Engineer: The target is a bacterial glycerate dehydrogenase: MVSFEELLASSDIISIHSPLNDKTKNLITMREMKLMKSSAVIVNLGSGGIVNERDLATAVDEGIIAGAAVVVFEKEPLPSDHPYLVMNYPERILLTPHVGWASIQARSRLAGMIVENIKSIL

The starting nanobody, numbered sequentially along its chain: QVQLVESGGGLVQAGGSLRLSCAASGFTFGIVRMAWYRQAPGKEREWVAAIITGSGTTRYADSVKGRFTISRDNAKNTVYLQMNSLKPEDTAVYYCNVMRLDPDYPSGFYWGQGTQVTVSA

The two are predicted to dock like this:
Amino acid sequence: MVSFEELLASSDIISIHSPLNDKTKNLITMREMKLMKSSAVIVNLGSGGIVNERDLATAVDEGIIAGAAVVVFEKEPLPSDHPYLVMNYPERILLTPHVGWASIQARSRLAGMIVENIKSIL
Amino acid sequence: QVQLVESGGGLVQAGGSLRLSCAASGFTFGIVRMAWYRQAPGKEREWVAAIITGSGTTRYADSVKGRFTISRDNAKNTVYLQMNSLKPEDTAVYYCNVMRLDPDYPSGFYWGQGTQVTVSA
């Protein structure tokens, strides 16, 4: 078992599958992202709120991490002033809003394929 | 699919002005952001300006604030970049970009072919 900080620092991809609760809310913030490799990506398949959305947008814009794929959001539809929409470089975050066709299994497969493609380019 | 047609580039002397335009056509549902990027020779592409389609909020890179203005004609899905007080360092290929987001698709990013802007001293 590695510590959470060791996991953050050594991973190329961090994939989140956990439900939202008091222990997982804001589990990944700017503090955690700064521990990650600048080439790393985050994939949030769990729930909106586990990764701080404003911090994720800022971290990706500033190159603290390389990118993200996000299939869950705190609120849908995204408000027009949402941090992901007002980013300088929103193309670095793949957004897949919740849709009825996407089972949990299908969303996991889609997010994994997209991360593999992003990493193959890096 | 979204298709982008850019126009308005050219050669201009320092201190001059140009107006770029970019018309989006095709599947234009769910366009949430329109933007301009630029790439100078030997440099990475950089973001220049963006407009959020819903709110009309505009944002600018520090290097162009006060000189460039992004605007949009909602009826035509056309974005403009008014470039004033041009400097030689503004010389680049300028790319139109749109961000599409809707419930049936992952976010999409669409790029024009680019239009050359050359600012002579």

Analyst: Every structure and outcome here is a computed prediction, with no experimental check.

Engineer: The first step is P106S in the binder's CDR3, where the proline rests against the target's Leu94 and Thr96. What happens?

Analyst: It scores above the starting design and becomes the running best. Ser106 only grazes target residues Leu95 through His98, and the binder's Leu101 leaves Leu95. However, binder Asp104 now meets His98, and Tyr105 reaches Phe73 and Glu76. Removing proline's constraint probably lets the loop settle differently.

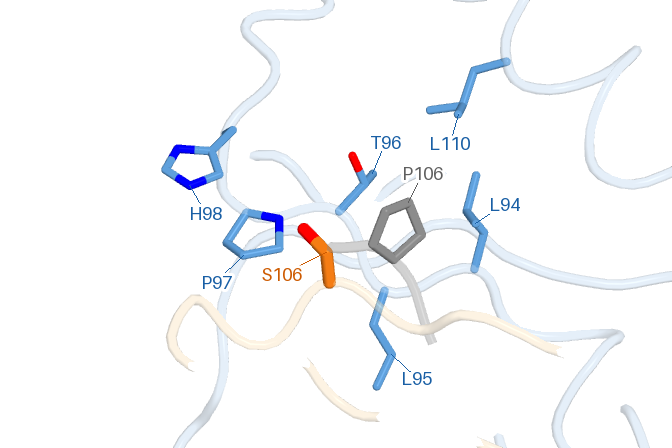
P106S beside target Leu94 through His98, with the old side chain gray, the new one orange and target residues blue. Each close-up shows one of several predicted models, with close polar atoms joined by dashes; only those that persist from model to model count as bonds in the text.

Engineer: Next is F109G, also in CDR3. The phenylalanine lies against the target's Pro90 and Glu91.

Analyst: It scores far below the running best, with no reliable placement on the target. Glycine likely leaves that helical patch uncovered and loosens the loop.

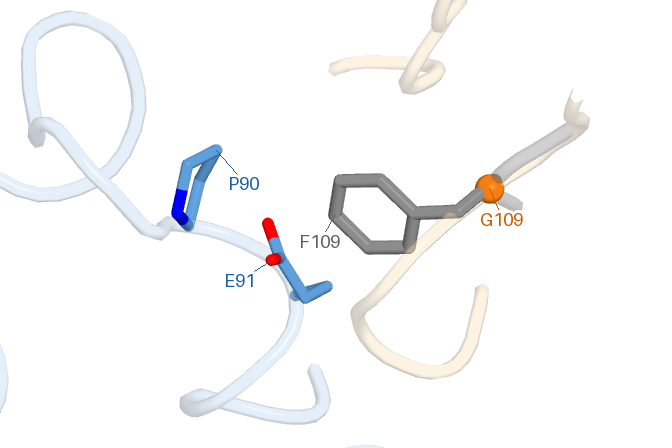
F109G beside target Pro90 and Glu91.

Engineer: What about R59I in CDR2? The arginine hydrogen-bonds to the target's Asn88 and the backbone of Val86.

Analyst: This is predicted to destabilize the complex greatly, leaving its arrangement uncertain. Isoleucine's side chain cannot donate hydrogen bonds, which probably explains the loss.

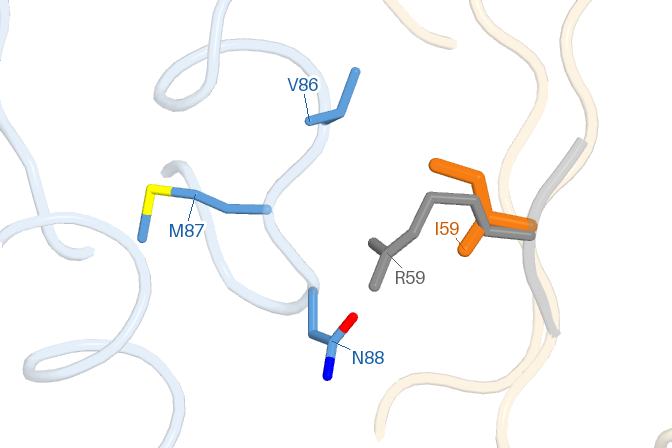
R59I near target Val86, Met87 and Asn88.

Engineer: S106G removes the serine side chain that skims the target from Leu95 to His98.

Analyst: That scores below the running best. Gly106 still brushes Leu95 through Pro97, and binder Leu101 regains Leu95, but the contacts Asp104 and Tyr105 gained earlier disappear. Glycine may leave the loop too flexible to hold them.

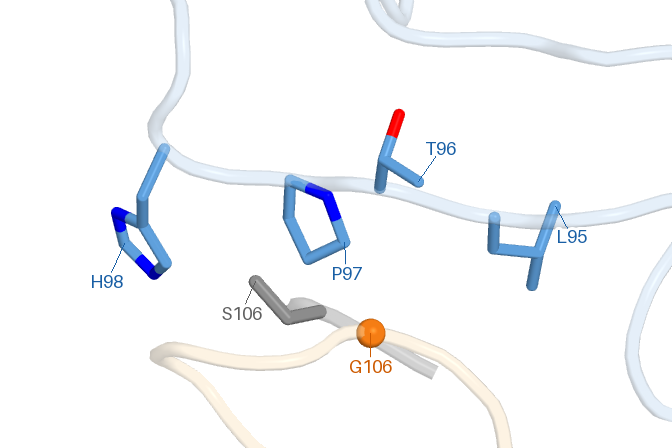
S106G alongside target Leu95 through His98.

Engineer: And S55R in CDR2, where the serine just brushes the target's Ser80?

Analyst: It scores far below the running best, and no dependable pose emerges. A long, charged side chain may not fit there, though so faint a contact explains little.

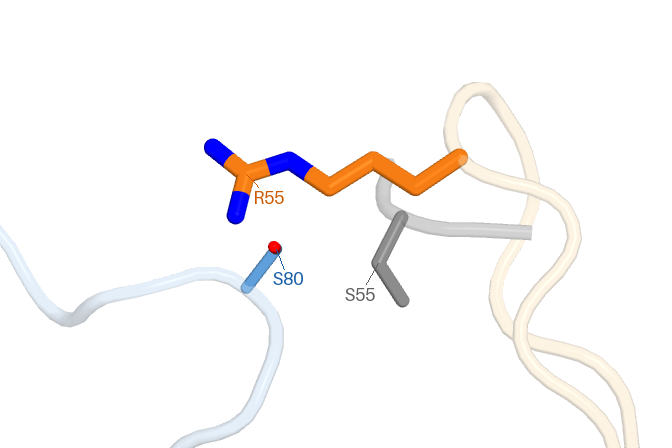
S55R near target Ser80.

Engineer: S107R changes a CDR3 serine that lies against the target's Leu95 and hydrogen-bonds to its backbone, including through its own main chain.

Analyst: The edit is predicted to destabilize the complex severely. Arg107 still touches Leu95, but bonds to the backbone of target Pro90 and Ile93 instead. Binder Leu101 gains Leu85, while Tyr37 loses its packing on Glu91 and Asp104 loses His98. The long side chain probably pulls the loop away from its backbone pairing.

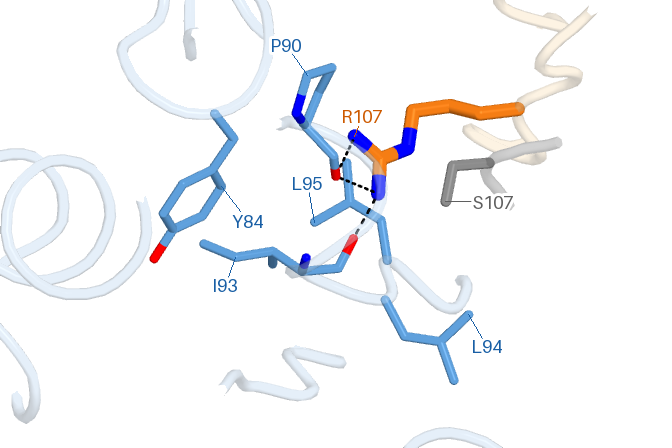
S107R among target Pro90, Ile93, Leu94 and Leu95.

Engineer: Then comes V32F in CDR1. The valine has no consistent contact with the target.

Analyst: This scores above the running best and is carried forward. Phe32 packs against the target's Leu85, apparently spanning a gap to hydrophobic surface that valine cannot reach.

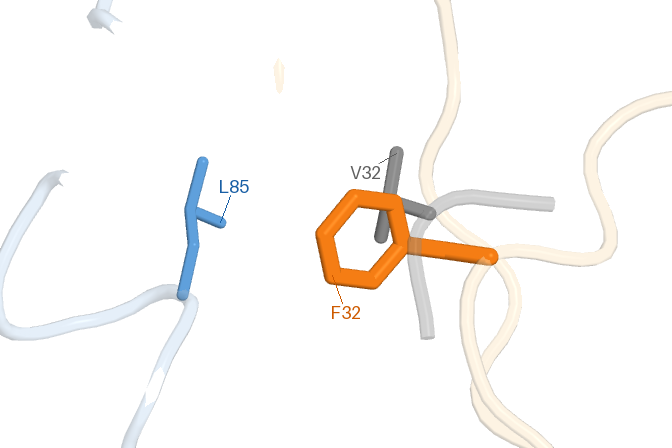
V32F next to target Leu85.

Engineer: How does G30S fare? That CDR1 glycine also lacks a lasting target contact.

Analyst: It falls far below the running best, without a trustworthy pose. The contacts don't explain it; perhaps the loop needs a backbone shape that glycine adopts more easily.

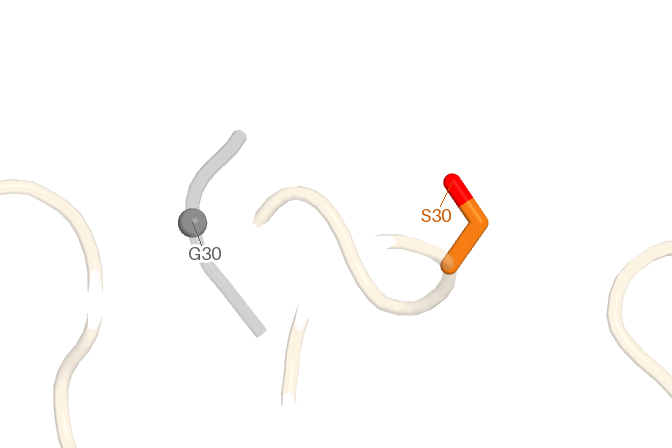
G30S, with no target residue near enough to draw.

Engineer: Now S106I, at the serine that lightly touches the target's Leu95, Thr96 and Pro97.

Analyst: A large destabilization is predicted, and the binder finds no convincing position. Branched isoleucine may crowd the loop. Since serine also scores above proline and glycine, this spot seems to suit a small residue with moderate flexibility.

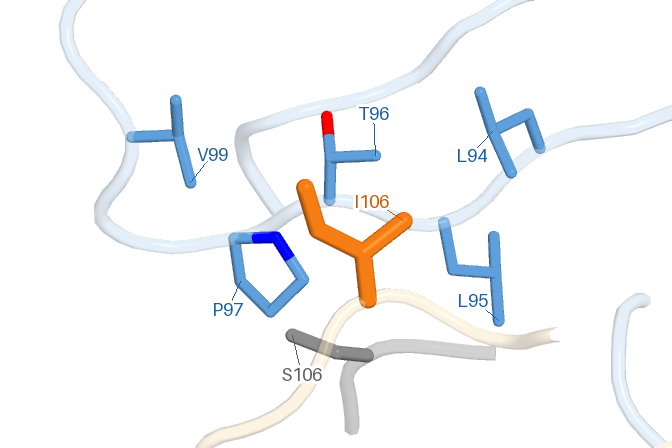
S106I near target Leu94 through Pro97.

Engineer: D104E lengthens the CDR3 aspartate that sits against the target's His98.

Analyst: It scores below the running best. The binder adopts a different pose, in which Glu104 keeps no steady contact. The charge is unchanged, so side-chain length probably matters.

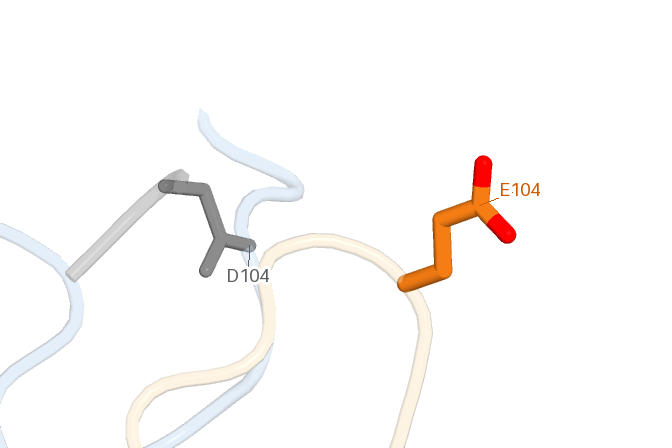
D104E, with the old binder overlaid on the new pose and no target residue near enough to draw.

Engineer: The next step combines F32A, D104Y, Y105I and F109Y. On the target, Phe32 touches Leu85, Asp104 touches His98, and Phe109 covers Pro90 and Glu91. Tyr105 meets Phe73, Pro77 and Leu78, and bonds to Leu78's backbone.

Analyst: Together they score far below the running best, with no credible docking. Several contact points change at once, so no single edit can take the blame.

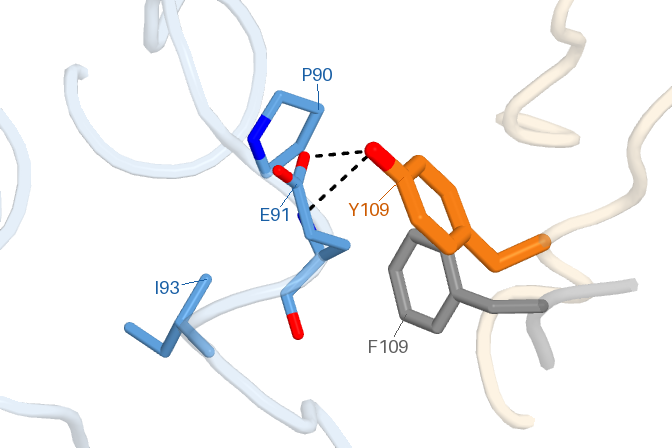
F109Y near target Pro90, Glu91 and Ile93.

Engineer: What does L101F do? This CDR3 leucine rests on the target's Leu85.

Analyst: It is predicted to destabilize the complex sharply, and the pose becomes unreliable. The ring may be too bulky, particularly with the binder's Phe32 already against the same leucine.

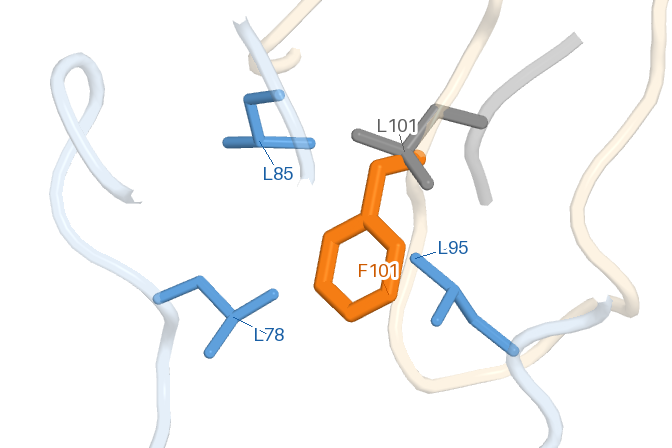
L101F among target Leu78, Leu85 and Leu95.

Engineer: Now take T57S in CDR2 with Y105N, S107N and G108H in CDR3. Thr57 and Gly108 have no steady contacts. Tyr105 lies on the target's Phe73, Pro77 and Leu78, Ser107 lies on Leu95, and they bond to the backbone of Leu78 and Leu95 respectively.

Analyst: The combination scores above the running best, and all four edits stay. Asn105 gives up Phe73 and Pro77 but keeps both packing and bonding with Leu78. Asn107 preserves the Leu95 interactions and adds a hydrogen bond to target Ile93's backbone, while binder Asp104 gains Pro97. Ser57 and His108 make no regular contact. Short amides plausibly suit this exposed backbone, but no edit's share is isolated.

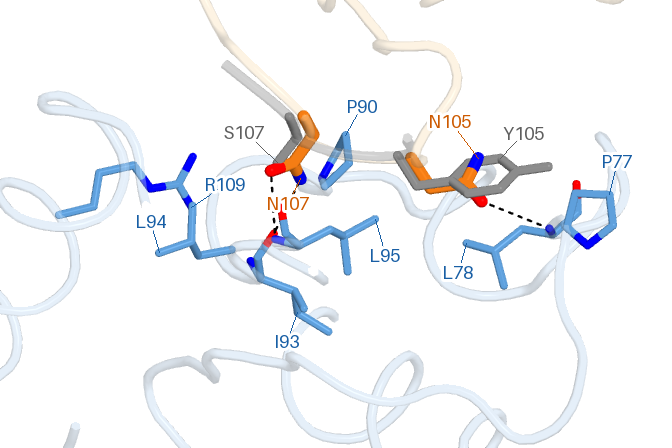
Y105N and S107N near target Pro77, Leu78 and Ile93 through Leu95.

Engineer: F32S replaces the ring that now touches both Ser80 and Leu85 on the target.

Analyst: That scores below the running best. Ser32 holds no steady contact, and binder Asn105 loses its bond to Leu78's backbone. The ring may help support CDR3 as well as covering Leu85.

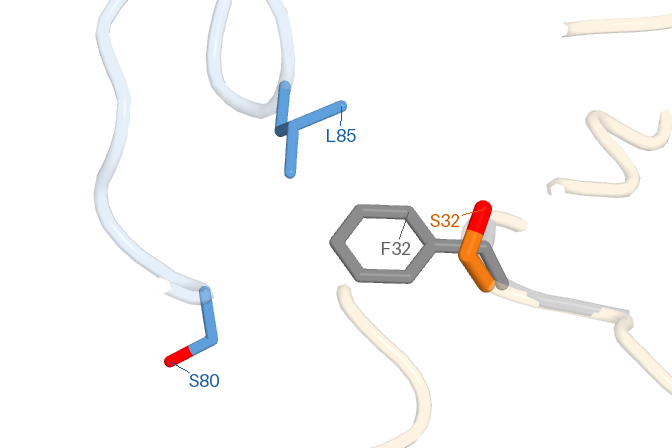
F32S near target Ser80 and Leu85.

Engineer: And F32Q, at that same ring against Ser80 and Leu85?

Analyst: It too is predicted to destabilize the complex. Gln32 makes no lasting contact, and the Asn105 bond to target Leu78 again disappears. Length alone seems insufficient; a broad hydrophobic face fits the pattern from valine, serine and glutamine.

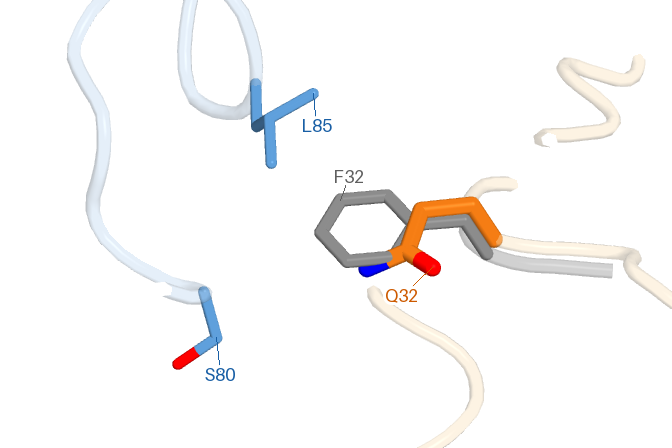
F32Q near target Ser80 and Leu85.

Engineer: F109L puts leucine in place of the ring on the target's Pro90 and Glu91.

Analyst: It scores far below the running best. Leu109 still touches both, but the binder's framework Tyr37 loses its packing on Glu91. That modest change hardly accounts for the drop, though the glycine result also suggests the flat ring matters.

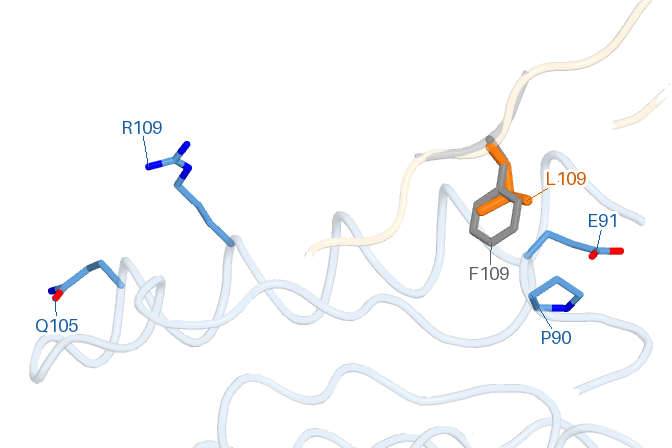
F109L beside target Pro90 and Glu91.

Engineer: Which design is best overall?

Analyst: The one carrying V32F, T57S, Y105N, P106S, S107N and G108H. It scores far above the start, with a confidently predicted interface: QVQLVESGGGLVQAGGSLRLSCAASGFTFGIFRMAWYRQAPGKEREWVAAIITGSGSTRYADSVKGRFTISRDNAKNTVYLQMNSLKPEDTAVYYCNVMRLDPDNSNHFYWGQGTQVTVSA

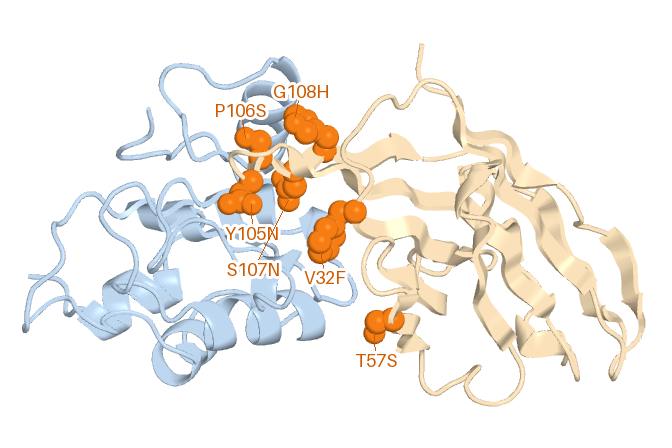
The final complex, with the target pale blue, the binder pale orange and the changed side chains as orange spheres.

Engineer: What does this target want from a binder?

Analyst: The predictions favor hydrophobic cover on the target's Leu85 and Pro90: phenylalanine at binder position 32 and leucine at 101 for the former, and phenylalanine at 109 for the latter. They also favor hydrogen bonds to exposed target backbone, with Arg59 reaching Val86, Asn105 reaching Leu78, and Asn107 reaching Ile93 and Leu95. The binder's Arg33, Tyr37, Trp47, Met99 and Trp111 engage the target from Asn88 to Glu91, although no step tests them.

CDR3 fares best with Asp104 against target Pro97 and His98, and a small serine at 106. In the binder, the predictions argue against replacing Gly30 with serine or Arg59 with isoleucine, adding bulk at 55, 101 or 106, placing arginine at 107, and giving up the rings at 32 and 109.